# Side-chain choices in a minibinder against a GNAT family acetyltransferase

The target was an N-acetylglutamate synthase-like GNAT family acetyltransferase from Micromonosporaceae, or possibly one domain of it.

Target sequence: MSTHTSDSRVTVRKAVADDAPFIDEALADAFGSTMMAVHDELVDATGDAAAVAERHGNRVGVITYRHDGTQTWEILSLAATEPGTGAGSALLDWLRAEAIRQRVTRLWLVTTNENLAALRFYQRRGFDLLRVERDAVTRARRLKPSIPLEDDGIPIRHELVLELRL

Starting binder, 78 residues: GARELAIEELEALKEGFKEEGKLGDIDRKFFDEMIDELKSPDSTMKGAYAVISKYRKKVSPEIFLGAFEVYHALKKAQ

Modelled complex:
Amino acid sequence: MSTHTSDSRVTVRKAVADDAPFIDEALADAFGSTMMAVHDELVDATGDAAAVAERHGNRVGVITYRHDGTQTWEILSLAATEPGTGAGSALLDWLRAEAIRQRVTRLWLVTTNENLAALRFYQRRGFDLLRVERDAVTRARRLKPSIPLEDDGIPIRHELVLELRL
Amino acid sequence: GARELAIEELEALKEGFKEEGKLGDIDRKFFDEMIDELKSPDSTMKGAYAVISKYRKKVSPEIFLGAFEVYHALKKAQ
Repeated sequence: MSTHTSDSRVTVRKAVADDAPFIDEALADAFGSTMMAVHDELVDATGDAAAVAERHGNRVGVITYRHDGTQTWEILSLAATEPGTGAGSALLDWLRAEAIRQRVTRLWLVTTNENLAALRFYQRRGFDLLRVERDAVTRARRLKPSIPLEDDGIPIRHELVLELRL
Repeated sequence: GARELAIEELEALKEGFKEEGKLGDIDRKFFDEMIDELKSPDSTMKGAYAVISKYRKKVSPEIFLGAFEVYHALKKAQ
């Protein structure tokens, strides 16, 4: 069996100030805005920090996060602008490695019940489903009325908390 | 067109927040600068983004959310 080696590798680096328009656009394309209604607050999803994925010199994805105490980070968003490049995995791998270097012991995130791709993606990478916040999205719509009622035939109703211990 | 619609939407948002008593002085300036930018004959999406960037974290989150959604919809229509 031959292996195909391609110079299409995705690399990841910590975001810098010049990345802000890219990050805003990527988040807006994925979520309609840079503001997210999550865990009963309206949060700027650009976070405290971010990493950018690059492929062939082009930005192809972003992961944003914020500090939640001294040893815990919350992942706020993960968006890939080119499907099928492995950008999401590369971004999460970068964040996990960076968290370990900074002696962070816990990563967590919130997604919603209809987001099956996120559930698959994070659980395959060691995240555990910690908690369901029943009907939390109903409350979130009070803060962000543009949250759709359904996606792909699945009512959007609940927040799901996922956690990775490092 | 799309620019005129965006202006109308920003004006409606501004008036709605004013009627609810949620439009502070900095919020009003943000709406006014966005609207003035979009009305300018030399308007660009970079100019609109500059106003967005200037007011990020200075205006209420609800107002920033609404205005950014209008901006983004206009950008996608370009």

The site on the target had an acidic helical stretch carrying Asp24, Glu25 and Asp29 among Pro21 and Ala28. A loop through Ser33 and Thr34 led to strand residues Met35, Leu42 and Asp44, while Leu143 to Ser146 supplied another part of the surface.

The starting binder met this site mostly with helix 4, where Pro61, Phe64, Leu65 and Phe68 provided packing and Glu69, His72, Lys75 and Lys76 made polar contacts. Tyr49 in helix 3 and Arg56 in the following loop also reached the target.

Every structure and binding outcome here was computed, and nothing was measured in the laboratory. Each candidate was made from the best design so far, called the parent sequence, and compared with it.

## Candidate 1: Asp32Glu

Asp32Glu was predicted to be harmless, with no clear benefit. This position in binder helix 2 had no consistent contact with the target as either residue. The mutation kept the negative charge and added one methylene group away from the interface, which probably explained the indifference. The parent sequence was retained.

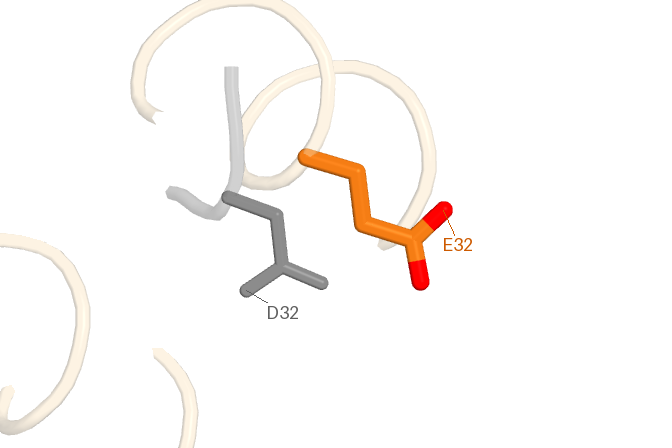
Binder mutation Asp32Glu, with the old side chain gray and the new one orange; target residues, blue in the close-ups, are too distant to appear here. The close-ups each come from a single predicted structure, whose polar contacts are dashed; the text counts only contacts that most of the models share.

## Candidate 2: Tyr49Lys

With Tyr49Lys, the binder was predicted to bind far worse. In helix 3, the tyrosine had rested against target Pro21 and Asp24 and hydrogen-bonded to Asp24. The lysine variant could not be placed reliably on the target, so its contacts were unknown. A positive charge near an aspartate looks attractive, but a flexible chain probably could not replace the broad, rigid face of a ring. Tyr49 stayed.

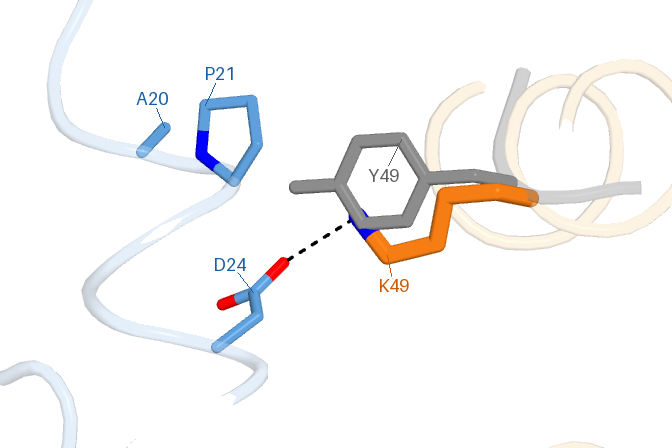
Binder mutation Tyr49Lys beside target Ala20, Pro21 and Asp24.

## Candidate 3: Glu62Tyr

Glu62Tyr came out about level with the parent sequence in the prediction. The glutamate in helix 4 had only grazed target Leu42, whereas the tyrosine lay against both Leu42 and Leu143. An aromatic ring is a reasonable partner for leucines, yet the added contact brought no evident gain. The mutation was not kept.

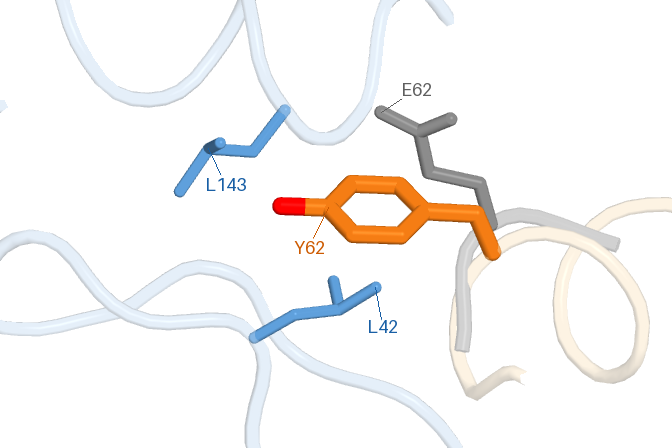
Binder mutation Glu62Tyr with target Leu42 and Leu143.

## Candidate 4: Phe64Trp

Phe64Trp was predicted to destabilize the complex severely. The phenylalanine in helix 4 had packed against target Met35, a favorable pairing of an aromatic face with a pliable, sulfur-containing side chain. With tryptophan, no dependable binding arrangement emerged. The larger indole may have needed more room than this spot offered, and Phe64 was retained.

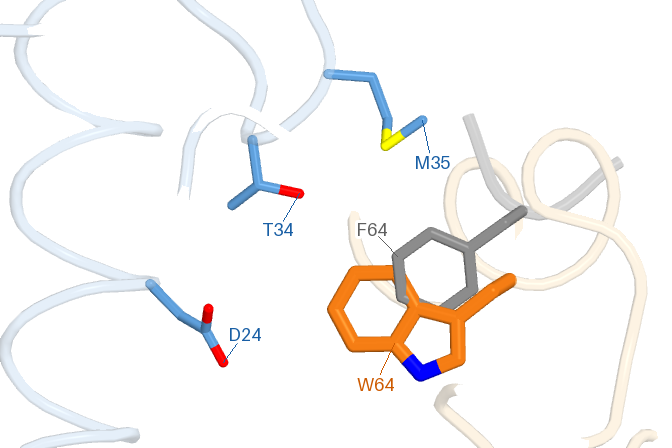
Binder mutation Phe64Trp near target Asp24, Thr34 and Met35.

## Candidate 5: Phe68Tyr

Phe68Tyr was predicted to boost binding. In the middle of helix 4, the phenylalanine had touched target Asp24, Ala28, Ser33 and Thr34, while the tyrosine settled against Ala28 and Thr34. Its hydroxyl may have suited these partly polar surroundings, but no new hydrogen bond appeared, and the contacts alone did not explain the gain. This candidate became the parent sequence.

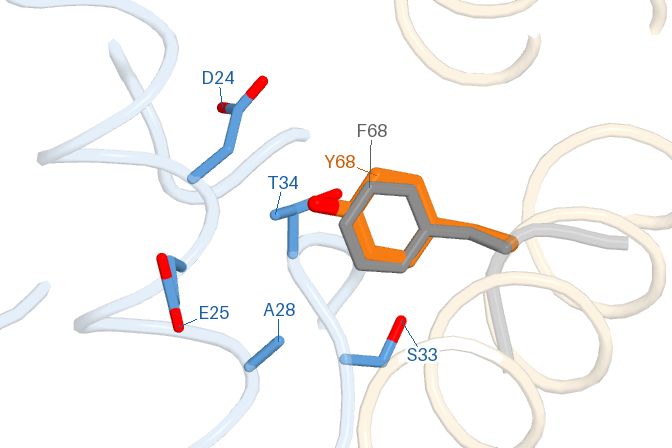
Binder mutation Phe68Tyr among target Asp24, Glu25, Ala28, Ser33 and Thr34.

## Candidate 6: Leu65Phe

Leu65Phe fell far behind in the prediction. The leucine in helix 4 had nestled among target Met35, Leu42 and Lys144, and the phenylalanine variant had no trustworthy position on the target. Both side chains are hydrophobic, so shape was the likelier problem: a flat, longer ring may not fit where a compact, branched chain does. Leu65 remained.

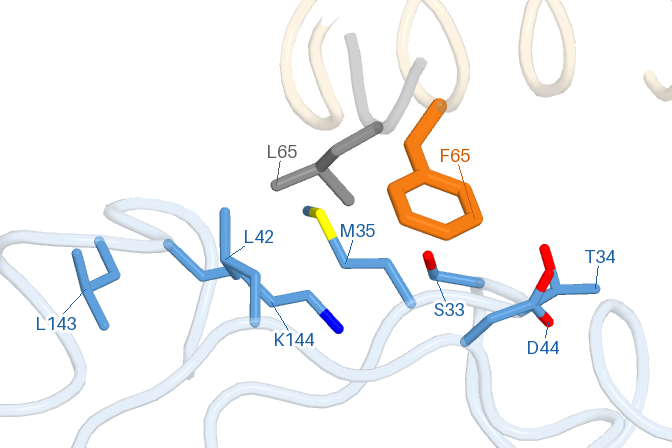
Binder mutation Leu65Phe with surrounding target residues, including Met35, Leu42 and Lys144.

## Candidate 7: Pro61Val

Pro61Val was predicted to be very harmful. The proline, near the start of helix 4, had leaned on target Leu42; with valine, the placement of the binder became uncertain. Proline restricts the backbone and is well suited to the first turn of a helix, whereas valine is a relatively poor helix former. The mutation may therefore have disturbed local geometry as well as packing, and it was dropped.

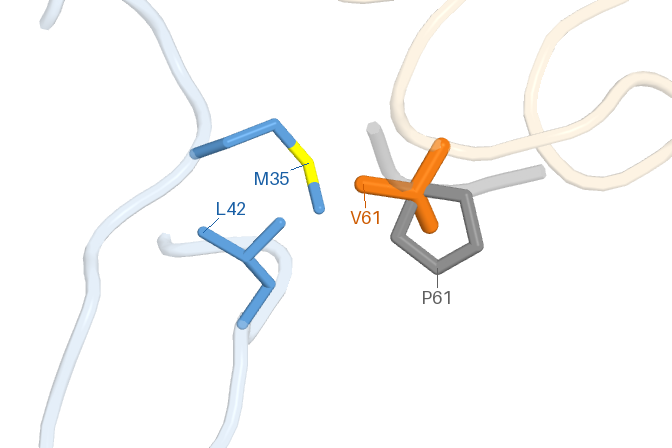
Binder mutation Pro61Val next to target Met35 and Leu42.

## Candidate 8: Tyr49Trp

Tyr49Trp was predicted to diminish binding. Like tyrosine, tryptophan packed against target Pro21 and Asp24 and hydrogen-bonded to Asp24, and it also reached Ala20. Elsewhere, binder Arg56 gained packing against target Asp44, while binder Lys57 and Tyr68 formed hydrogen bonds to the target's Gly47 backbone and Asp24, respectively.

However, binder His72 lost its hydrogen bond to target Asp29. The bulkier ring may have shifted the binder into a less favorable position despite the added contacts. The parent sequence was unchanged.

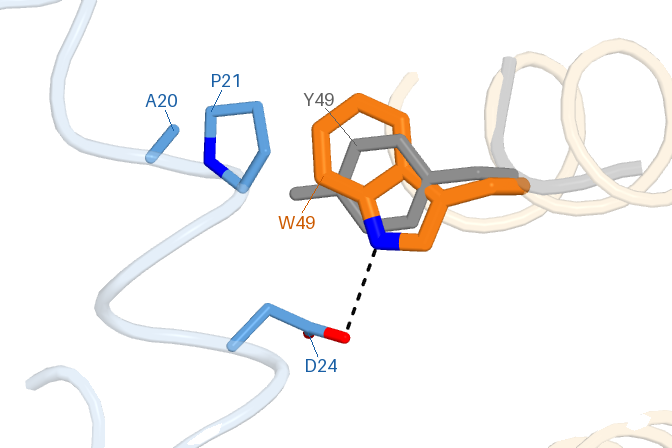
Binder mutation Tyr49Trp against target Ala20, Pro21 and Asp24.

## Candidate 9: Tyr49Phe

The Tyr49Phe candidate was predicted to bind worse. Phenylalanine preserved the packing against target Pro21 and Asp24 but had no hydroxyl to bond with Asp24. Binder Tyr68 now packed against and hydrogen-bonded to that aspartate, and binder Lys57 again bonded to the backbone of target Gly47. The bond from binder His72 to target Asp29 was lost once more.

Phenylalanine had the ring size without the donor, and tryptophan had a donor on a larger ring. Together they suggested that this position preferred tyrosine's particular combination, and Tyr49 was kept.

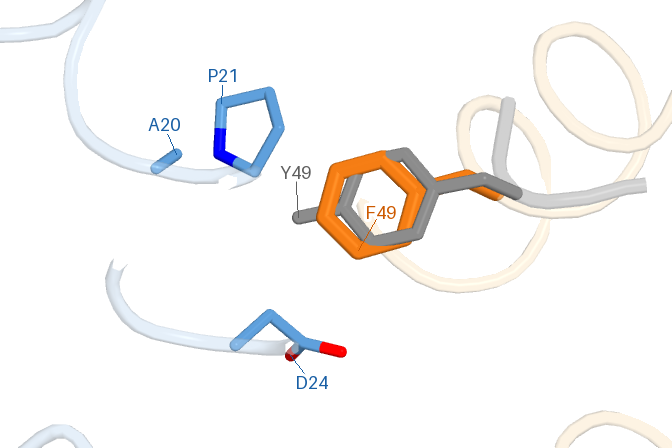
Binder mutation Tyr49Phe facing target Ala20, Pro21 and Asp24.

## Candidate 10: Glu69Leu

Glu69Leu was predicted to diminish binding sharply. The glutamate in helix 4 had hydrogen-bonded to target Ser146, whereas leucine merely brushed Gly32 and Ser33. Binder Lys57 gained the bond to the target's Gly47 backbone, evidently without compensating. These small, polar loop residues offered little hydrophobic surface, so leucine probably gave up a useful bond for almost no packing. Glu69 stayed.

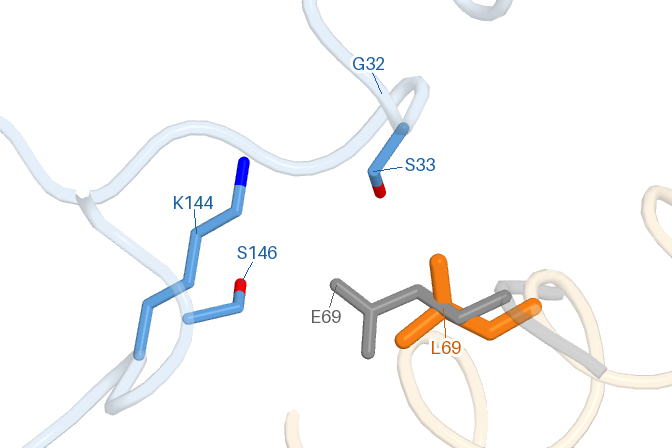
Binder mutation Glu69Leu near target Gly32, Ser33, Lys144 and Ser146.

## Candidate 11: Tyr68Leu and Lys76Asp

Together, Tyr68Leu and Lys76Asp were predicted to destabilize the complex greatly. Both lay in helix 4. Leu68 touched target Met35 in place of Ala28 and Thr34, and Asp76 had no lasting contact where lysine had formed a salt bridge with target Asp29. Between them, binder His72 lost its hold on both Ala28 and Asp29. Binder Arg56 and Lys57 gained contacts with target Asp44 and Gly47, respectively.

Removing an aromatic ring and turning a negative charge toward an acidic helix could each have loosened this end of the interface. Their effects could not be separated, and neither mutation was carried forward.

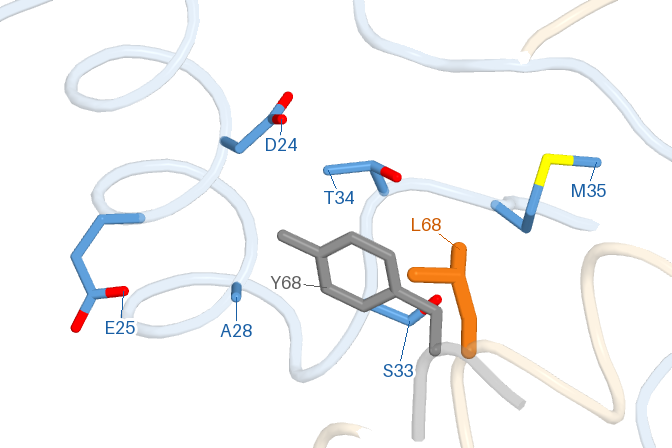
Binder mutation Tyr68Leu with nearby target residues, including Ala28, Thr34 and Met35.

## Candidate 12: Glu62Gln and Gly66Phe

The combination of Glu62Gln and Gly66Phe came out ahead in the prediction. Where Glu62 had hardly reached target Leu42, glutamine packed against it and hydrogen-bonded to the backbone of Leu143. One turn along helix 4, Gly66 had made no regular contact, but phenylalanine lay against target Pro145.

Glutamine's amide can donate a hydrogen bond, unlike a charged glutamate. Phenylalanine pairs well with a proline ring and also favors a helix more than glycine does. Either mutation or both could have produced the gain, and both entered the parent sequence.

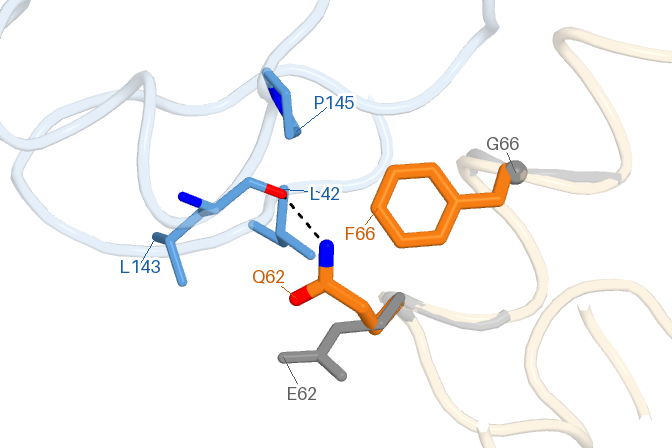
Binder mutations Glu62Gln and Gly66Phe with target Leu42, Leu143 and Pro145.

## Candidate 13: Lys29Glu

Lys29Glu was predicted to leave binding essentially unchanged. Neither residue at this position in binder helix 2 made persistent contact with the target. Even a charge reversal mattered little, presumably because it lay away from the site. The parent sequence kept its lysine.

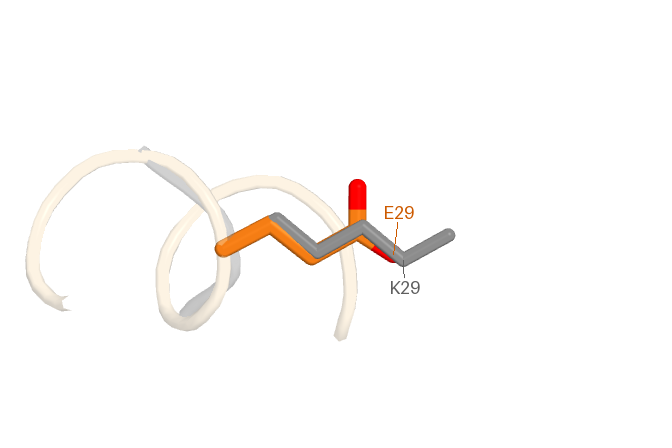
Binder mutation Lys29Glu, with no target residue near enough to be drawn.

## Candidate 14: Ser53Arg

Ser53Arg was predicted to be helpful. The serine, one turn from Tyr49 in helix 3, had not engaged the target steadily, whereas arginine formed a salt bridge with target Asp24. Its length and positive charge probably let it reach the carboxylate while Tyr49 stayed in place. Arg53 joined the parent sequence.

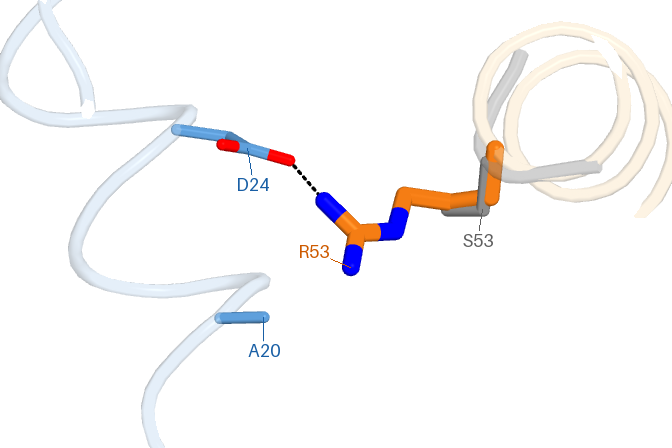
Binder mutation Ser53Arg near target Ala20 and Asp24.

## Candidate 15: Tyr49Leu

Tyr49Leu was predicted to bind much worse. Leucine lost the tyrosine's packing against target Pro21 and its hydrogen bond to Asp24, which it only skimmed. Binder His72 gained a contact with target Gly32, but this did not rescue the candidate.

At position 49, both aromatic replacements had been predicted to be harmful, and both nonaromatic ones very harmful. This suggested that the ring mattered most, with tyrosine's size and hydroxyl refining the fit. The mutation was discarded.

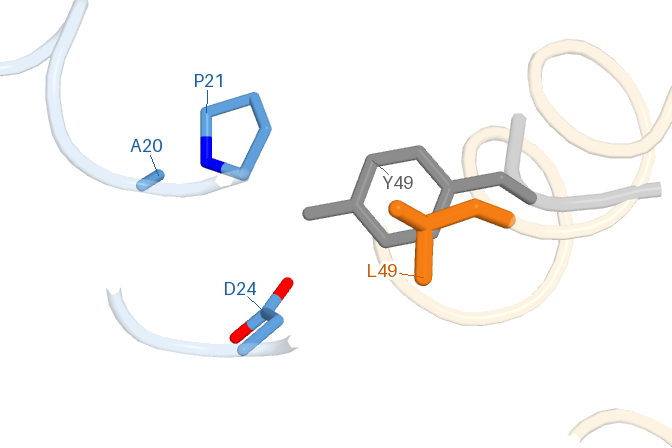
Binder mutation Tyr49Leu alongside target Ala20, Pro21 and Asp24.

## The final design and what the target favored

The best design overall was candidate 14, carrying Ser53Arg, Glu62Gln, Gly66Phe and Phe68Tyr. It was predicted to bind far better than the starting binder, and its interface was modelled with confidence.

Final sequence: GARELAIEELEALKEGFKEEGKLGDIDRKFFDEMIDELKSPDSTMKGAYAVIRKYRKKVSPQIFLFAYEVYHALKKAQ

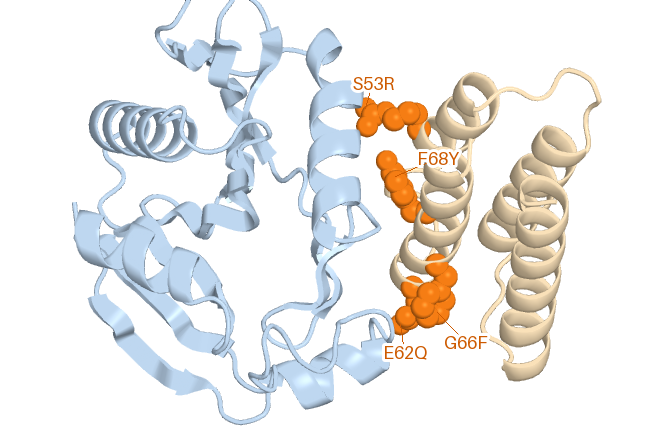
The whole final complex, with the target pale blue, the binder pale orange and the side chains that differ from the start shown as orange spheres.

The predictions favored a closely fitted hydrophobic center, with binder Pro61, Phe64 and Leu65 over target Met35 and Leu42. Beside it, they favored Gln62 and Phe66 as a pair, reaching target Leu143 and Pro145. Tyrosine was preferred at binder position 49, against target Pro21 and Asp24, and at position 68, which in the final model rested on target Ser33 and Thr34.

Around this packing, the favored design matched target acids with positive binder side chains: Arg53 with Asp24, Arg56 with Asp44, Lys75 with Glu25 and Lys76 with Asp29. Of these, only Arg53 was tested alone. Binder Glu69 and His72 supplied hydrogen bonds to target Ser146 and Asp29, respectively.

The predictions argued against larger rings at binder positions 64 and 65, valine at 61, leucine at 69, the Leu68 and Asp76 combination, and every tested replacement of Tyr49, especially the nonaromatic ones. They favored preserving the fitted side chains and adding complementary partners from underused positions beside them.